Tuning a nanobody against an anti-sigma factor antagonist

The starting design is a nanobody of 113 residues, modelled against a mostly helical face of an anti-sigma factor antagonist from Chloroflexota.

Target sequence: MEIKTKQLKRVDIIELYGRVDSNSAAQLEEAFKAITSEKRFRIVVDMEHLEYISSRGLRALITALKETRRWNRGDVRLCCIPQRIKLDVFDLTGLTPLFKIYSSSVEAVGSF

Starting binder: DVQLVESGGGLVQPGGSLRLSCAASESISSDDYMAWYRQGPGEQRELVAVILPKDDTLYADSVKGRFTISRDNAKNMVYLLMSNLRPEDTAVYYCNRVTGRPWGQGTQVTVSS

Here is the predicted structure of the unmutated complex.
């Protein structure tokens, strides 16, 4: 699993590559914390290359969602979710309504 | 896994209020992410509210400002206070850990004039 981050003027992008399993979910947690510790709260998670995400990985997304939304400071928005991940994880677990989801990173960034 | 029993549903008029209860058969950890879900006719089950460690909360946009999730870990209870109910809130409501199994039977909420 690899995480790439990009810092734009107003928005940070986290790109996920491969499998976010229970061991590597900690890397995702740290990526979110690094951004919010710099007082930045507008985050796009690009899932185009995501192959798998565990329950711990999903909790990392939920925790980051809470943290970024505190005091209306921002949000975590998702883009480019592979259809298999959308159906088998987000829709099946019922988590989809918590997130704003976009088909491209440009749309997700522009939504801020 | 923990058995969960939902109760408190019923028939209510638009604008009304209901309080749903979820009794767990075993202790719920303060570290658990607990949630209420709902499933309307012919629809997939969807999350409406989640309570996180330290009792932080998140809500689906469709219920934000109208629903309040809470819990009492000493009693192994999770609650959903629903106010200003609308016909589109009609569904079977379930509680569970986020991504948890198995599901209970749920409790029916019907909002109709």

Binder residues Y33 in CDR1 and L52, D56 and L58 in CDR2 line the target's stretch from R59 to R70. Framework residues E46 and L47 meet target G94, P97 and L98, while T99 in CDR3 reaches target S55 and T93. Numbering is sequential along each chain, and substitutions are always in the binder. All structures and binding effects here are computed, not measured.

The first step combines Y33->Q, D56->R, L58->W and Y59->V. Y33 contacts target R59, I62 and T63, D56 pairs with target R70, L58 lies against target I62, L65 and K66, and Y59 is peripheral. How does the variant compare with the start? It is predicted to bind far worse. No reliable pose emerges, and no single substitution can be blamed.

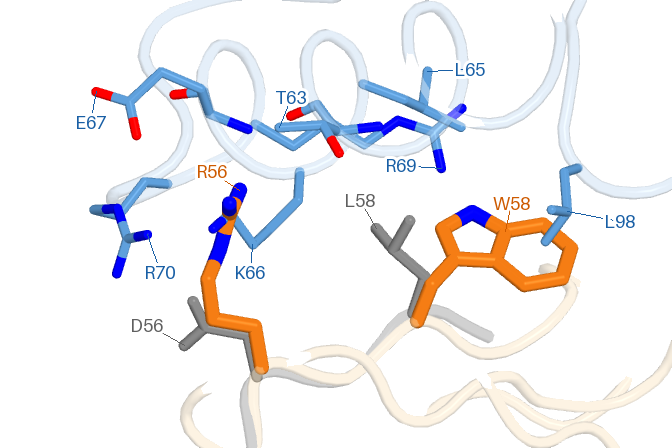
L58->W and D56->R are overlaid on the earlier pose near target L65, K66 and R70, with old side chains gray, new ones orange and target residues blue. The close-ups each come from a single predicted structure, whose polar contacts are dashed; some don't hold up in repeat predictions, and the text doesn't count them.

Does Y33->M, which replaces a ring resting on target R59 and I62 and hydrogen bonded to T63, improve or spoil binding? It improves predicted binding and is kept. M33 contacts target L58, R59 and I62, and the pose shifts. Binder D31 gains a salt bridge and a backbone hydrogen bond to target R59, and binder Y37 bonds to the backbone of target T93, while links to target P97, G94 and R70 are lost. Flexible methionine may let the whole binder settle more favorably.

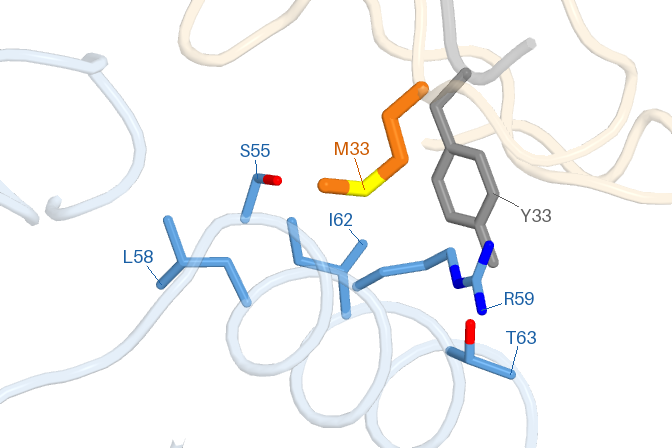
Y33->M is shown with target L58, R59, I62 and T63.

Binder L58 now rests on target I62 and K66. Does L58->E gain or lose affinity? It loses predicted affinity. Glutamate only grazes target I62, K66 and R69, suggesting that nonpolar contact matters more here than matching the nearby positive charges.

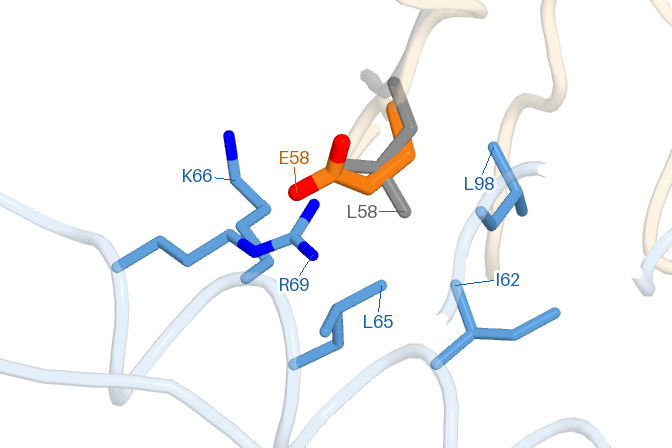
L58->E is shown with target I62, K66 and R69.

Does binding get worse or better when that same leucine, against target I62 and K66, undergoes L58->I? Better, the prediction says, and this becomes the best design so far. Isoleucine keeps both contacts and adds target L65 and L98. The wider hydrophobic contact may explain the gain in this particular setting.

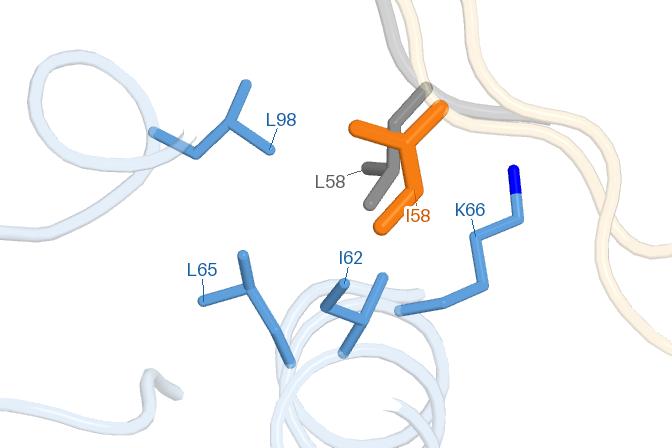
L58->I is shown with target I62, L65, K66 and L98.

Next come D31->Q and D32->E in CDR1, with L52->I and Y59->R in CDR2. D31 pairs with target R59, D32 has no steady partner, L52 contacts target I62, and Y59 brushes target L98. How does this compare with the best design so far? It is predicted to bind better, and all four carry forward. Q31 loses the salt bridge but keeps the backbone hydrogen bond, I52 adds target T63, and the other two remain peripheral. This step cannot separate their contributions.

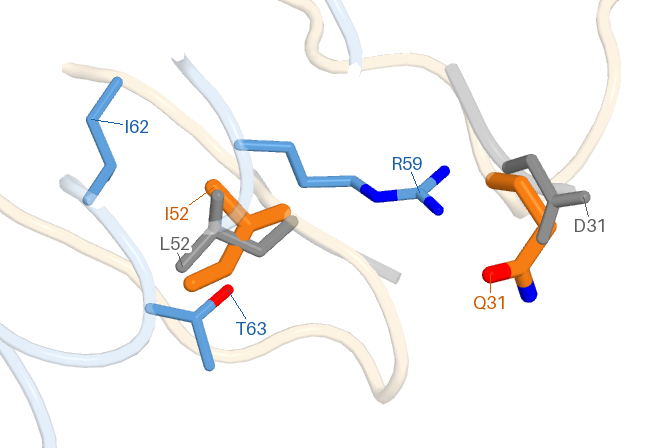
L52->I and D31->Q are shown with target R59, I62 and T63.

Binder I52 sits against target I62 and T63. Does I52->P help or harm binding? It harms predicted binding severely, leaving no dependable pose. Proline may distort the CDR2 backbone as well as removing the isoleucine's packing.

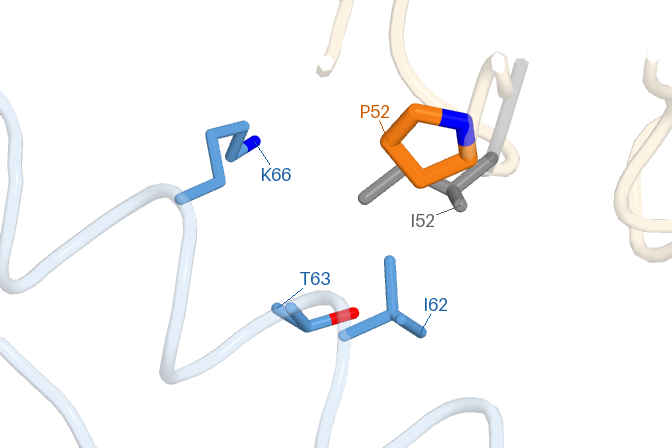
I52->P is shown with target I62, T63 and K66.

V50->W, I52->V and I58->V in CDR2 now join V98->L in CDR3. V50 grazes target L98, I52 and I58 share target I62, and V98 rests on target T93 and L95. Does affinity rise or fall? It is predicted to fall sharply, and the binder cannot be placed reliably. Crowding by tryptophan or looser packing by the valines could contribute, but neither is tested alone.

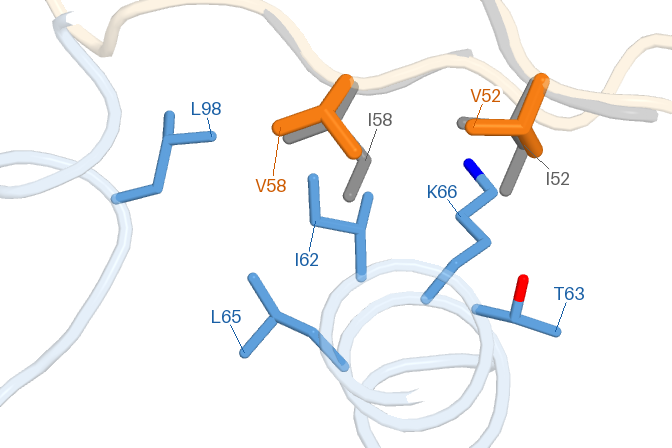
I58->V and I52->V are overlaid on the earlier pose near target I62, T63, L65 and K66.

In the best design so far, D56 leans on target K66 and again forms a salt bridge with target R70. Is binding better or worse with D56->V? The model predicts worse. Valine still contacts target K66 but cannot pair with R70, a plausible cause, although binder M33 and T99 also change contacts.

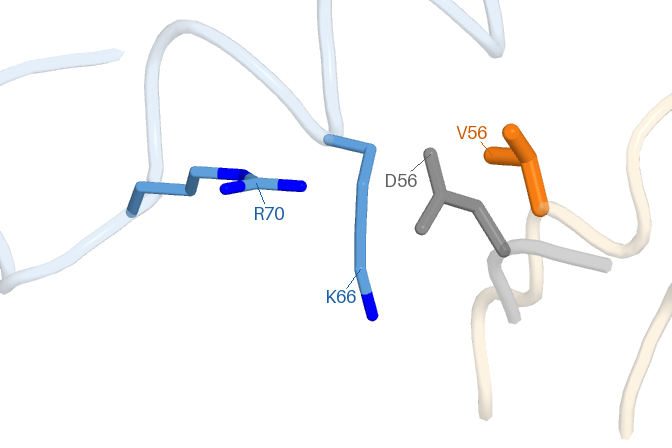
D56->V is shown with target K66 and R70.

How does the binder fare after V98->W, at the valine lying against target T93 and L95? It is expected to bind far worse, and no trustworthy pose results. The space that holds valine is probably too small for tryptophan's fused rings.

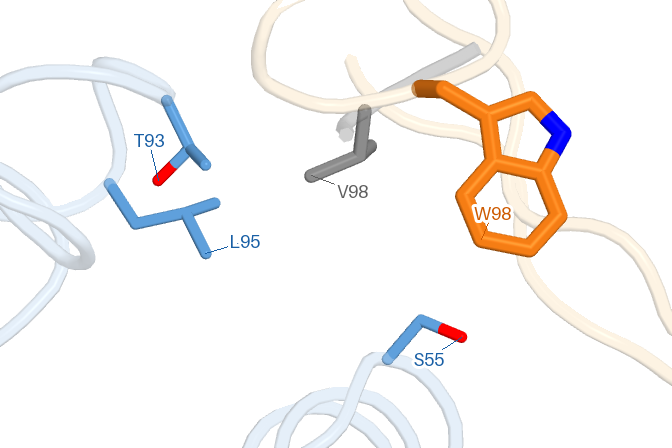
V98->W is overlaid on the earlier pose near target S55, T93 and L95.

Binder P53 in CDR2 rests on target R59. Does P53->R improve or spoil binding? It weakens predicted binding. Arginine only skims target T63, and binder I52 trades its contact with T63 for target R59. Losing proline's compact fit or its restraint on the loop may outweigh the contacts that neighboring residues pick up.

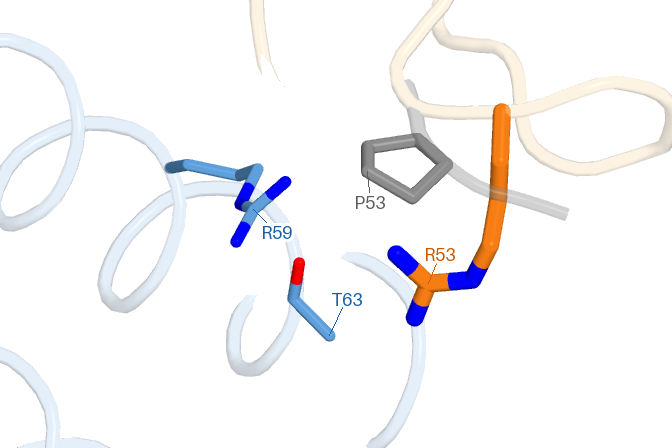
P53->R is shown with target R59 and T63.

The next step makes P53->Y, D56->S, I58->Y and V98->I. P53 meets target R59, D56 pairs with target R70, I58 spans target I62, L65, K66 and L98, and V98 touches target T93 and L95. Is affinity gained or lost? The predicted loss is large. Y53 keeps its contact, but S56 lacks the salt bridge and I98 leaves target T93. Y58 gains a hydrogen bond to target R69 while giving up I62 and K66. These losses probably add up.

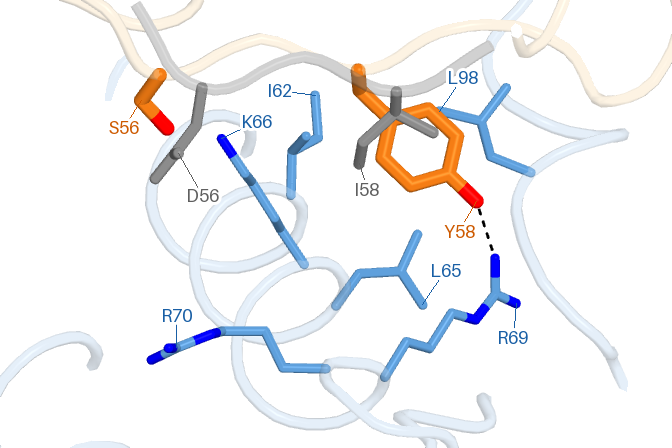
I58->Y and D56->S are shown with target I62, K66, R69 and R70.

Does binding get worse or better with P53->K, which again replaces the proline against target R59? Worse, by the computation. Lysine finds no steady partner, and binder D56 loses its salt bridge to target R70. Binder Q31 and I52 gain contacts with target R59, apparently too little to make up for the proline.

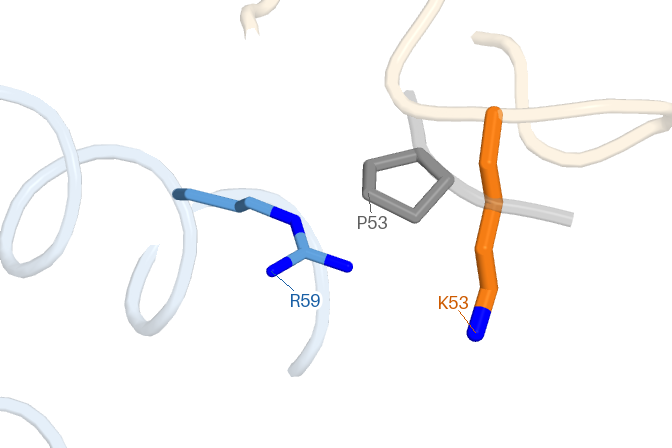
P53->K is shown with target R59.

I52->L, P53->S, T57->G and V98->R come together. I52 contacts target I62 and T63, P53 meets target R59, T57 in CDR2 makes a backbone hydrogen bond to target K66, and V98 lies on target T93 and L95. How does the variant compare? Its modelled binding is far worse, with no reliable pose. A looser CDR2 or a bulky charge beside target L95 could be responsible.

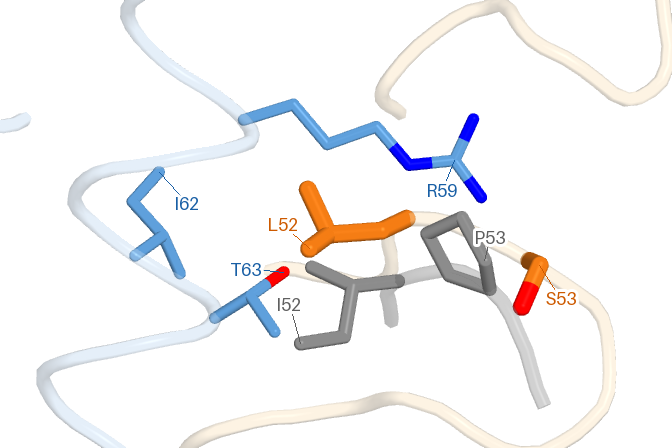
I52->L and P53->S are shown with target R59, I62 and T63.

Do V50->I, P53->D, I58->L and R59->K together help or harm binding? Binder V50 and R59 just brush target L98, P53 rests on the target's own R59, and I58 spans target I62, L65, K66 and L98. The set harms predicted binding. I50, D53 and K59 make only faint contacts, binder L58 misses target L65 and L98, and binder D56 switches its salt bridge from target R70 to K66. Thinner packing overall is a plausible reason.

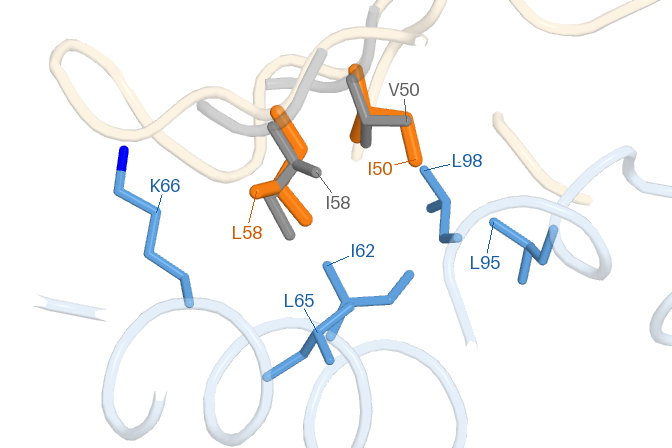
I58->L and V50->I are shown with target I62, L65, K66 and L98.

R59->Y restores the starting tyrosine where the binder's arginine grazes target L98. Does it gain or lose affinity? Neither: predicted affinity is about the same, and arginine stays. Tyrosine also only grazes target L98, though binder I58 loses contact with target L65. This edge position seems to contribute little.

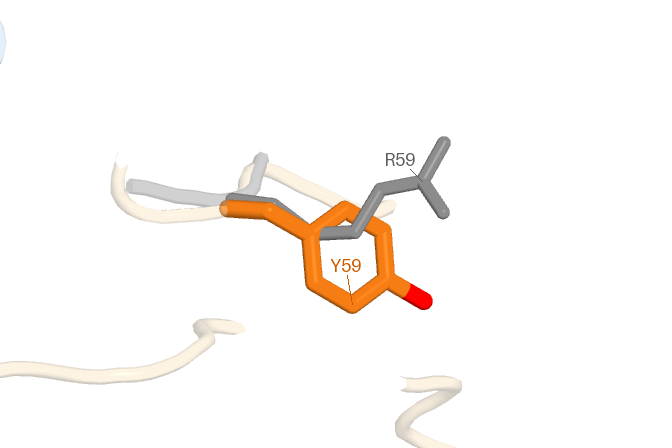
R59->Y is shown with no target residue close enough to draw.

Now M33->F is combined with I52->L, D55->N and I58->L. Binder M33, I52 and I58 all touch target I62 and its neighbors, while D55 in CDR2 has no steady partner. Is binding better or worse? It is predicted to be worse. F33 loses target L58, L52 swaps target T63 for K66, binder L58 leaves target I62, and N55 stays unengaged. Hydrogen bonds to target R59 and T93 give way to ones with G94 and S55. The binder may sit less snugly on the helix, though no one substitution is isolated.

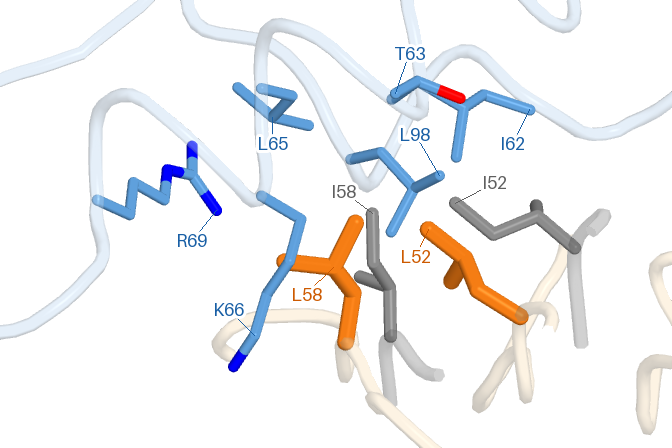
I58->L and I52->L are shown with target I62, T63, L65 and K66.

How does the binder compare after V50->I, I52->R, T57->F and I58->L? V50 brushes target L98, I52 and I58 share target I62, and T57 has its backbone bond to target K66. Predicted binding is far worse, and no dependable pose remains to explain it. A charged arginine against nonpolar target I62 is one suspect.

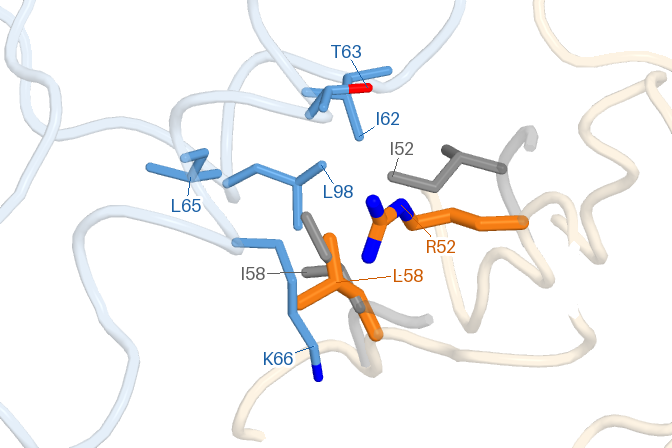
I58->L and I52->R are shown with target I62, T63, L65 and K66.

Does I58->L alone, at the residue spanning target I62, L65, K66 and L98, improve or spoil binding? The prediction suggests neither, and isoleucine stays. Leucine keeps only target L65 and K66, and binder I52 loses target T63, so the contacts do not explain the tie. Isoleucine's earlier advantage seems to depend on its surroundings, and the combinations containing I58->L probably suffer mainly from their other substitutions.

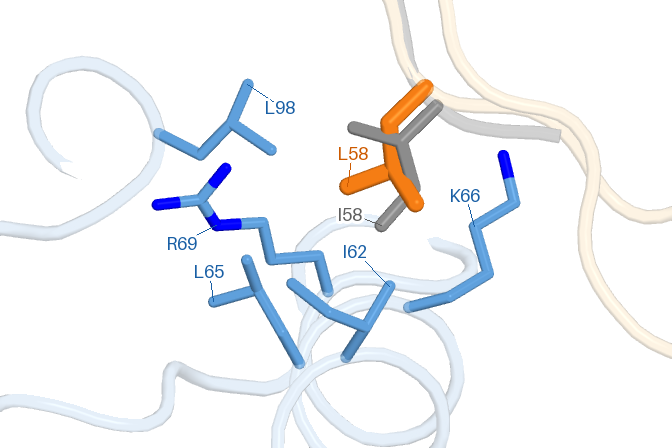
I58->L is shown with target I62, L65, K66 and L98.

The best design overall carries D31->Q, D32->E, Y33->M, L52->I, L58->I and Y59->R. It is predicted to bind far better than the start, with a confidently modelled interface.

Final binder: DVQLVESGGGLVQPGGSLRLSCAASESISSQEMMAWYRQGPGEQRELVAVIIPKDDTIRADSVKGRFTISRDNAKNMVYLLMSNLRPEDTAVYYCNRVTGRPWGQGTQVTVSS

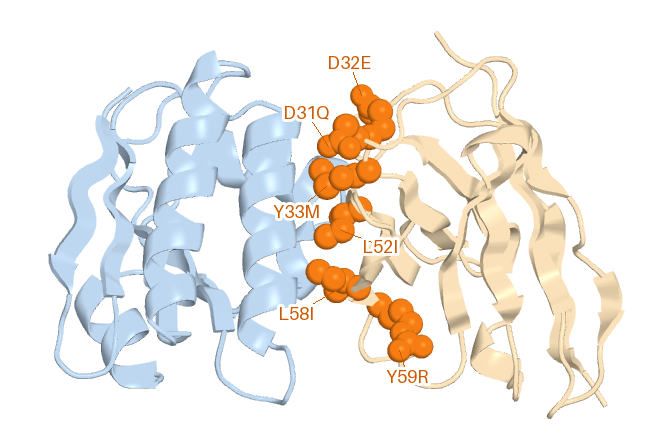
The whole final complex is shown with the target pale blue, the binder pale orange and the side chains that differ from the start as orange spheres.

Against this target, the predictions favor medium-sized nonpolar side chains around target I62: methionine at binder position 33, isoleucine at 52, and isoleucine or leucine at 58. They also favor proline at 53 against target R59, aspartate at 56 to pair with target R70, and a compact valine at 98 against target T93 and L95. Binder Q31, Y37 and T57 add hydrogen bonds involving backbone atoms, and binder L47 and T99 extend the packing. Binder position 59 accepts arginine or tyrosine.

The predictions disfavor proline at binder position 52, long positive side chains at 53, valine in place of the acid at 56, glutamate at 58 and tryptophan at 98. Aromatic residues at 50 and 58 also appear in poorly predicted variants, though only alongside other substitutions.